# Shaping a nanobody against an efflux pump adaptor domain

Target sequence: MDLDTGARDVVVSRDALIRYPDGRITVWVVQNDGDKTSVTERRVEIGLAFDGLVQVLSGLKEGERVVVRGNESLREGQAVQLAS

Starting nanobody (VHH): QVQLQESGGGLVQAGGSLRLSCAASGGTDSIYEMAWFRQAPGKAREFAAGINLRGGYTDYEDSVKGRFTISRDNAKNTMYLQMNSLKPEDTAVYYCAALDPNVVVTRILEKNVDYWGKGTQVTVSS

Folding the sequences together gives this model.
């Protein structure tokens, strides 16, 4: 089972993870639709944790953006503005 | 607003070294992801190295691995790129890049970058 095919590990900040009582672990992924920016909640499987980072075994692709601050108050499809 | 200021570029002979600096201001201590991109003459701007705030997680483009070292001084909000064993093909404008403080990425791509510096020229002569 080599899902990475020689690609680098996907890691995210621990701060991006939302842990639910039922054991689900999710992140909020930033979506760009033209000029609009919104978020969608995505289930992930995680692996090793180190130095404030967590390996993501499935659920994220290279280059996807995830929210690390204010993510506890987000809703599916919510429009967001990135800080400037 | 985040503002990025590069320094440390210049002319150096092949085999030499340079250290680039990028000072971030206006965006505070909360910037999670920063990177160096470079644009060689006549080419697209490409990722060179990236670093995250917390763990010092680093990522390098294959052609610079082992020669370039990215680092960050979080107290000064400054990122560095130590460039050793420079080659003429390293000649480029080097840009500091940063992401919105509220997000991180699994890999920094040019399209993900929210803030760019003005660039600093590195010229490596043979």
């Amino acid at each position: 089972m080599d899902l990475d095919t020689g690609a680098r590990d996907v890691v995210v900040s621990r701060d991006a993870l939302i842990r639910y009582p039922d054991g689900r672990i999710t992140v909020w992924v930033v979506q760009n639709d033209g000029d609009k920016t919104s978020v969608t909640e995505r289930r992930v499987e995680i692996g090793l944790a180190f130095d404030g980072l967590v390996q993501v075994l499935s659920g994220l692709k290279e280059g996807e953006r995830v929210v690390v601050r204010g993510n506890e108050s987000l809703r599916e499809g919510q429009a967001v503005q990135l800080a400037s | 607003q985040v503002q990025l200021q590069e320094s440390g570029g210049g002319l150096v002979q092949a085999g030499g070294s340079l250290r680039l600096s990028c000072a971030a201001s206006g965006g505070t201590d909360s910037i999670y992801e920063m990177a160096w991109f470079r644009q060689a003459p006549g080419k697209a701007r490409e990722f060179a190295a990236g670093i995250n705030l917390r763990g010092g997680y680093t990522d390098y483009e294959d052609s610079v691995k082992g020669r370039f070292t990215i680092s960050r001084d979080n107290a000064k909000n400054t990122m560095y790129l130590q460039m050793n064993s420079l080659k003429p093909e390293d000649t480029a404008v080097y840009y500091c890049a940063a992401l919105d403080p509220n997000v991180v990425v699994t890999r920094i791509l040019e399209k993900n970058v929210d803030y760019w510096g003005k660039g600093t020229q590195v010229t490596v002569s043979s």

The target is the barrel-sandwich domain of an RND efflux pump membrane fusion protein from Pseudomonadota. The site includes strand residues V10–S13, V30 and L53, and loop residues R8, D9, E62–R69, L82 and A83, mixing hydrophobic side chains with both kinds of charge.

All structures here are computed, as is every verdict on whether binding rises, falls or holds. Numbering is sequential along each chain, not by an antibody scheme. The starting nanobody, which the modelling cannot place reliably on the target, is the first running best.

## Candidate 1

What do D100L and R107E do in the binder's CDR3?

Result: The predicted effect is negative. One mutation removes a charge and the other reverses one, but neither design has a reliable pose, so contacts cannot explain the drop.

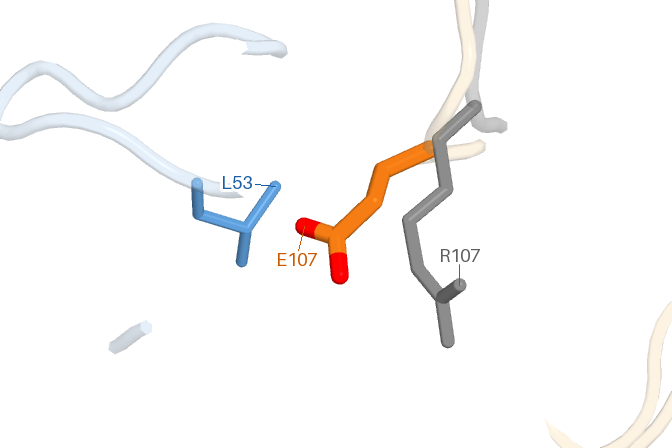
R107E near target L53, with the old binder laid onto the new pose, the old side chain gray, the new one orange and target residues blue. Here and below, any dashes link polar atoms that lie close in one sampled model; the text follows the consensus of the predictions, so the two can differ.

## Candidate 2

How do P101Y and V103S, also in CDR3, fare?

Result: This candidate scores below the start. It exchanges a rigid proline for an aromatic residue and a hydrophobic valine for a polar one. Its placement remains uncertain, leaving the cause open.

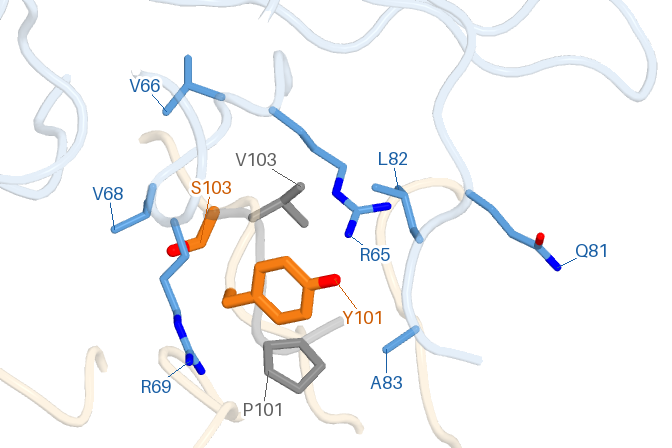
P101Y and V103S with target R65, V66, V68, R69 and L82.

## Candidate 3

What happens with V104D in CDR3?

Result: The mutation is predicted to be advantageous and gives a new running best. A credible pose emerges, in which D104 hydrogen-bonds to the backbone of target S13 and pairs its own backbone with target V66. Unlike valine, aspartate has a side chain that accepts hydrogen bonds, which probably helps anchor the loop.

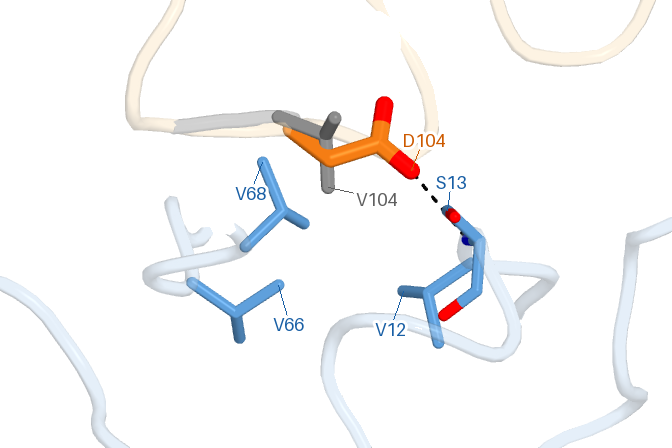
V104D with target V12, S13, V66 and V68.

## Candidate 4

What follows from D29T in CDR1 with D104N in CDR3?

Result: The candidate is a far poorer predicted binder, with no dependable pose. In the running best, binder D29 forms a salt bridge with target R69, which threonine cannot do. Asparagine keeps the size of D104 but not its charge. Either loss could be responsible.

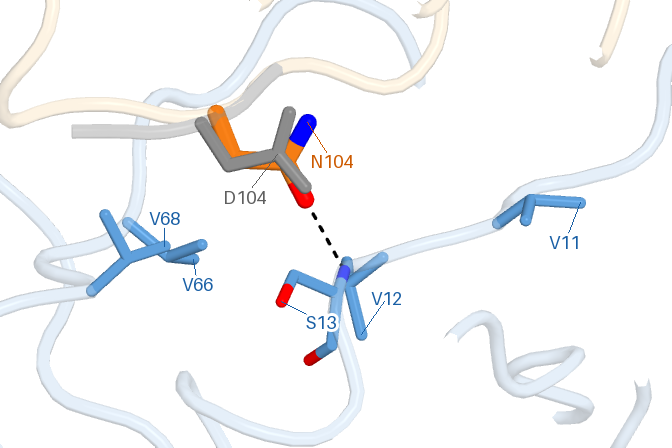
D104N with target V12, S13, V66 and V68.

## Candidate 5

How does CDR3 respond to T106S and Y115F?

Result: The predicted effect is positive, and both mutations join V104D in the running best. Position 106 still rests against target V10, but its hydrogen bonding moves from the backbone of G63 to that of D9 and V11. Position 115 gives up a hydrogen bond to the target's S84 backbone and packs against A83. Binder D59 also gains a salt bridge with target R8. The smaller serine may fit the strand more closely, though neither mutation is tested alone.

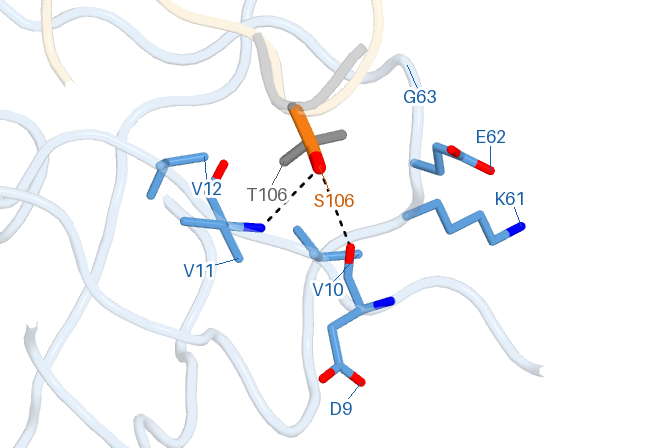
T106S with target D9, V10, V11 and G63.

## Candidate 6

What does L99G do near the start of CDR3?

Result: It scores far below the running best, and the pose becomes uncertain. Binder L99 has no persistent contact with the target, so the cause is probably indirect. Leucine may support the loop's shape, whereas glycine leaves space and adds flexibility.

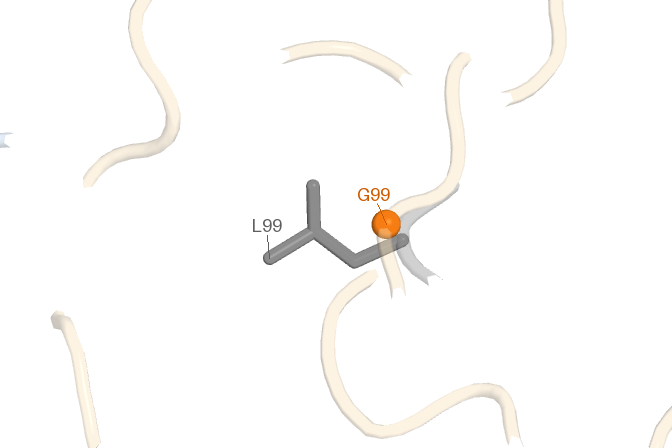
L99G, with no target residue close enough to be drawn.

## Candidate 7

What comes of D100Q and D104E in CDR3?

Result: The pair is predicted to be very damaging, leaving no reliable placement. Binder D100 had lain against target L82 and hydrogen-bonded to the A83 backbone, while D104 engaged S13 and V66. Both replacements are longer and may overshoot these backbone partners, even though glutamate keeps the charge.

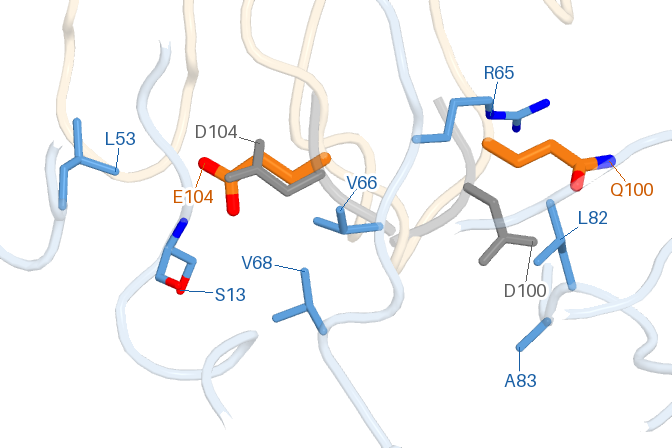
D100Q and D104E with target S13, V66, L82 and A83.

## Candidate 8

How do D59N in CDR2 and V103F in CDR3 compare with the running best?

Result: They make a much poorer predicted binder that cannot be placed with confidence. Asparagine cannot keep D59's salt bridge with target R8. Binder V103 nestles against target R65, V66 and L82, where a phenyl ring may be too bulky. The two effects cannot be separated.

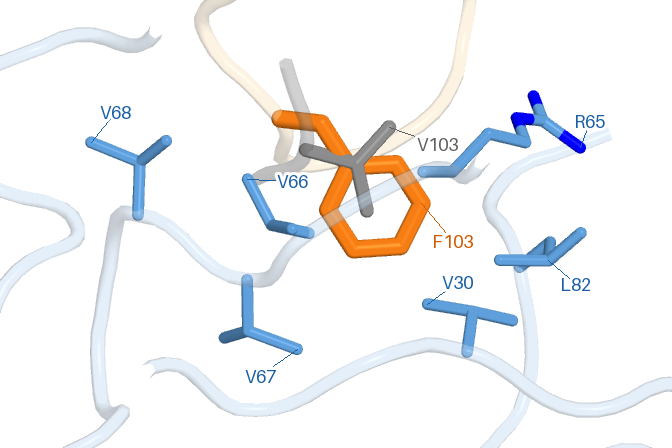
V103F with target V30, R65, V66, V67 and L82.

## Candidate 9

What is the effect of N102Q in CDR3?

Result: It is predicted to be tolerated, scoring about level, and is not kept. N102 pairs its backbone with target V68, and both hydrogen-bonds to and leans on R69. Q102 pairs its backbone with V68 and R69 and packs against L82 instead. The retained main-chain pairing may matter more than the amide's exact reach.

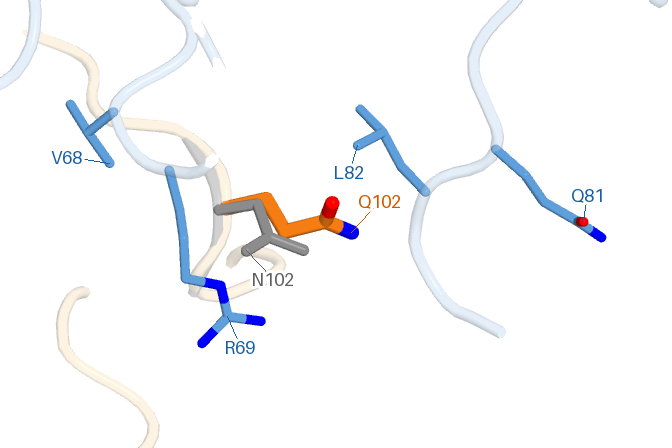
N102Q with target V68, R69, Q81 and L82.

## Candidate 10

What do V103I and R107S bring to CDR3?

Result: Predicted binding is about unchanged, so the running best stands. I103 keeps contact with target R65 and L82 and touches V67 in place of V66. S107 replaces arginine's salt bridge to target E62 with a hydrogen bond, and no longer sets a positive charge beside target R8. Binder V105 loses contact with G63, and S106 its bonds to D9 and V11. Gains and losses may cancel.

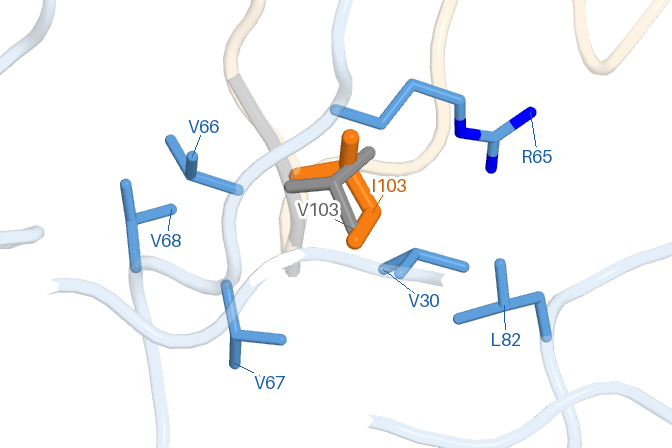
V103I with target R65, V66, V67 and L82.

## Candidate 11

What happens when Y32V in CDR1 accompanies P101A in CDR3?

Result: The predicted effect is strongly negative, and no trustworthy pose remains. Binder Y32 only grazes target R69, and P101 only brushes V68 and R69. Such light contacts explain little, but the aromatic ring or the stiff proline may help shape the loops.

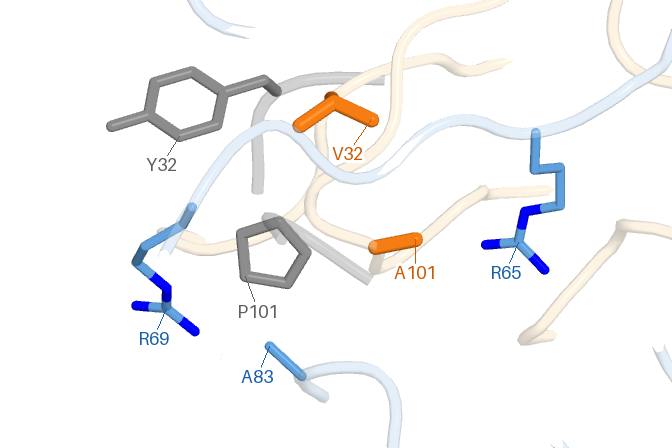
Y32V and P101A with target R65, R69 and A83.

## Candidate 12

How do V103A and F115I fare in CDR3?

Result: The candidate scores well below the running best and lacks a settled pose. Alanine offers less surface to target R65, V66 and L82 than valine does, while isoleucine replaces the flat ring that lay against A83. Poorer packing at either spot is plausible.

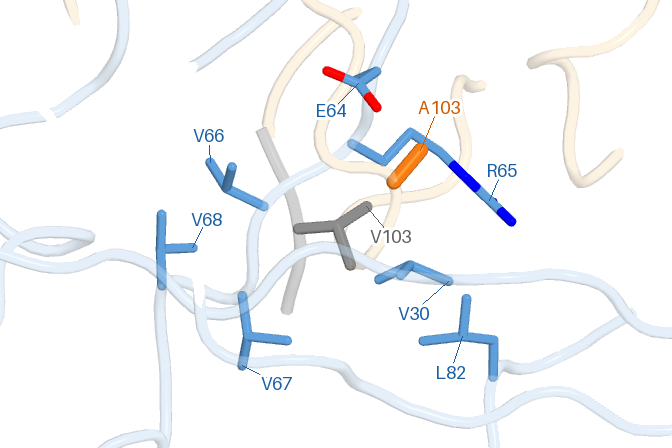
V103A with target R65, V66, V67 and L82.

## Candidate 13

What results from Y57M in CDR2 and V105W in CDR3?

Result: This is a far poorer predicted binder, its placement unresolved. Binder Y57 had rested on target M1 and L53, and V105 along G63, E64 and R65. Tryptophan may crowd that stretch, or methionine may be a poor substitute for the tyrosine ring.

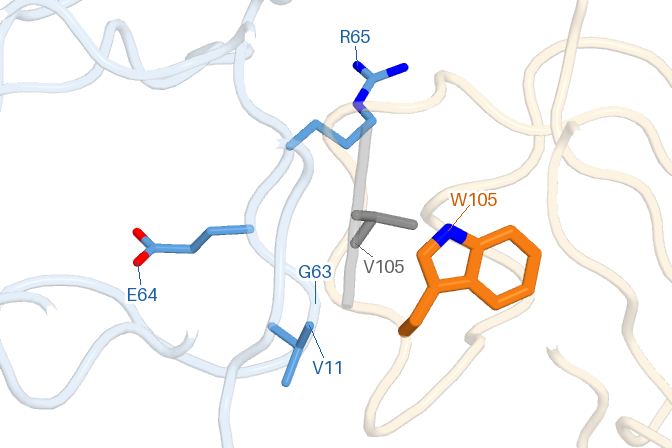
V105W with target V11, G63, E64 and R65.

## Candidate 14

What do the adjacent CDR3 mutations P101L and N102H do?

Result: They are predicted to be severely damaging, with no convincing pose. Removing proline frees the backbone just before N102 pairs with target V68, and histidine swaps the amide beside target R69 for a ring. Every candidate that replaces P101 scores lower, though each also carries another mutation.

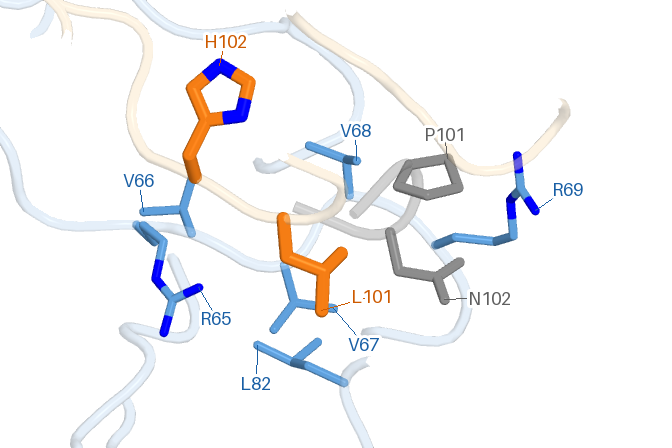
P101L and N102H with target V68, R69 and L82.

## Candidate 15

How does CDR3 take S106R with R107L?

Result: The predicted effect is sharply negative, and the binder's position becomes uncertain. Arginine may not fit where serine sits against target V10 and bonds to D9 and V11. Leucine cannot form R107's salt bridge with target E62, nor the hydrogen bond that serine supplies in candidate 10.

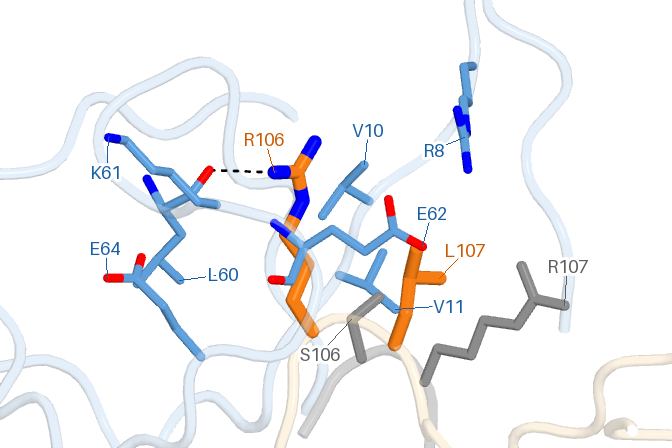
S106R and R107L with target R8, V10, V11 and E62.

## Candidate 16

What does R107P do on its own in CDR3?

Result: It scores below the running best. Proline still touches target R8 and E62, but the salt bridge goes, and binder S106 loses its contacts with D9, V10 and V11. New packing by binder N52, Y57 and D104, on target L53, V11 and S13 respectively, does not make up the difference. Proline may distort the loop, and it offers E62 no polar partner.

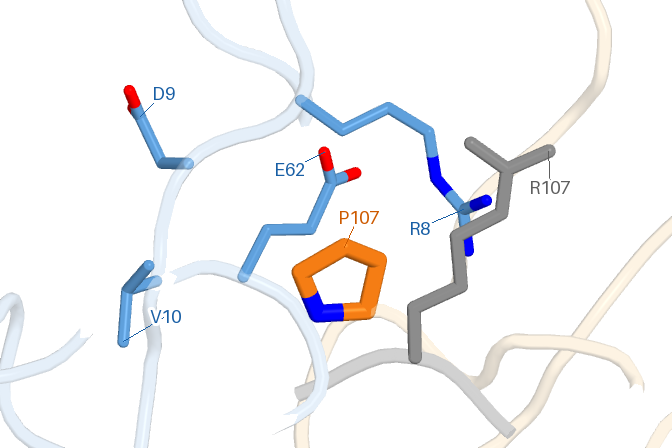
R107P with target R8, D9, V10 and E62.

## Candidate 17

What follows from D29S in CDR1 and D104V in CDR3?

Result: The pair is predicted to be highly damaging, and the pose is no longer reliable. Serine gives up the salt bridge with target R69, while valine cannot hydrogen-bond to S13 through its side chain. Undoing the gain of candidate 3 probably contributes, although D29S may too.

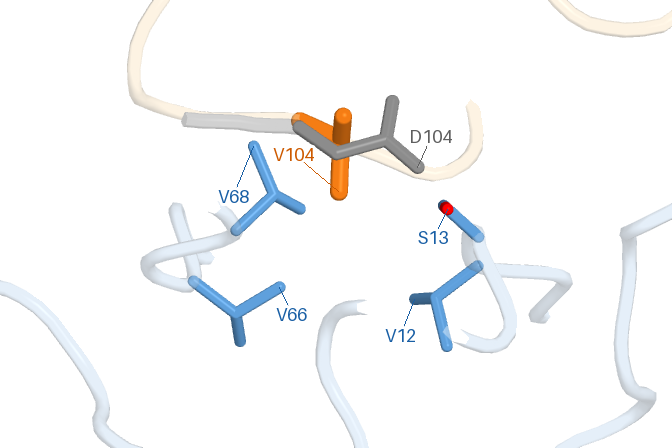
D104V with target V12, S13, V66 and V68.

## Candidate 18

What do E33N in CDR1 and V105A in CDR3 produce?

Result: The candidate is a far better predicted binder, and both mutations are kept. Position 33 has no lasting target contact before or after. A105 touches only R65, where valine also touched G63 and E64. Binder Y57 gains packing on target V11, while binder D114 loses a salt bridge with R65.

These contacts do not readily explain so large a gain. A smaller residue at 105 may let the loop settle, or removing the charge at 33 may help indirectly.

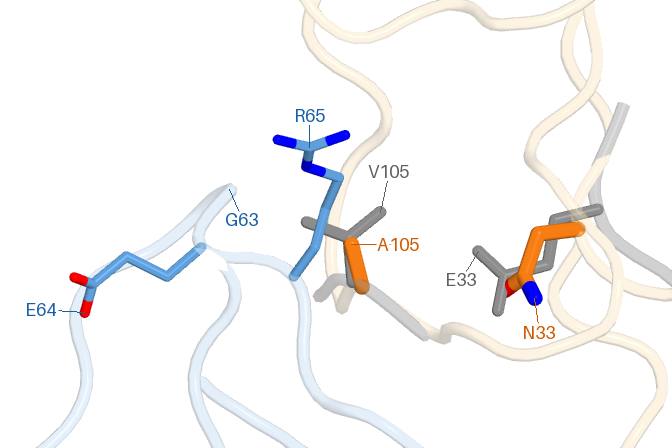
E33N and V105A with target G63, E64 and R65.

## The overall best design

Candidate 18 carries E33N, V104D, V105A, T106S and Y115F. It scores far above the start and has a confidently predicted interface.

Final sequence: QVQLQESGGGLVQAGGSLRLSCAASGGTDSIYNMAWFRQAPGKAREFAAGINLRGGYTDYEDSVKGRFTISRDNAKNTMYLQMNSLKPEDTAVYYCAALDPNVDASRILEKNVDFWGKGTQVTVSS

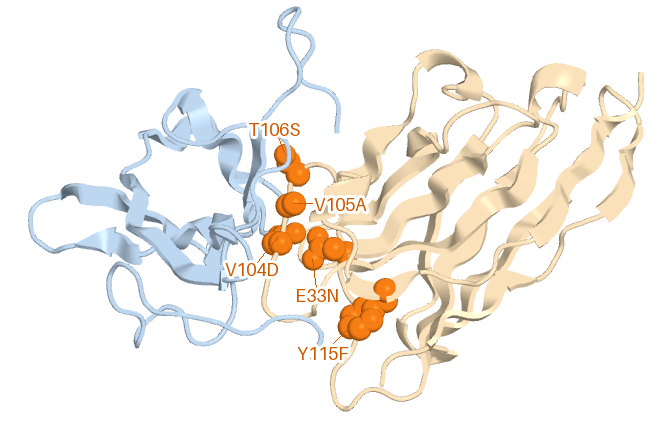
The whole final complex, with the target pale blue, the binder pale orange and side chains that differ from the start as orange spheres.

## What does this target want from a binder?

The predictions favor a CDR3 that runs along the target's R65–R69 stretch, with binder positions 102 and 104 pairing backbone to backbone with V68 and V66. Aspartate at 104, which also bonds to the S13 backbone, is the best-supported single choice. Position 102 accepts asparagine or glutamine, and 103 suits valine or isoleucine against target R65 and L82.

Small residues are favored at 105 and 106, beside target R65 and V10, although the evidence comes from paired mutations. Position 107 appears to want a polar partner for target E62, such as arginine or serine. Around this core, binder D100 and F115 cover the target's L82–A83 patch, D29 pairs with R69, and Y57 rests on V11 and L53.

The predictions argue against glycine at 99 and proline at 107. Less certainly, since these changes come in pairs, they discourage bulky residues at 103, 105 and 106, shrinking 103, and replacing P101 or the aspartates at 29, 100 and 104.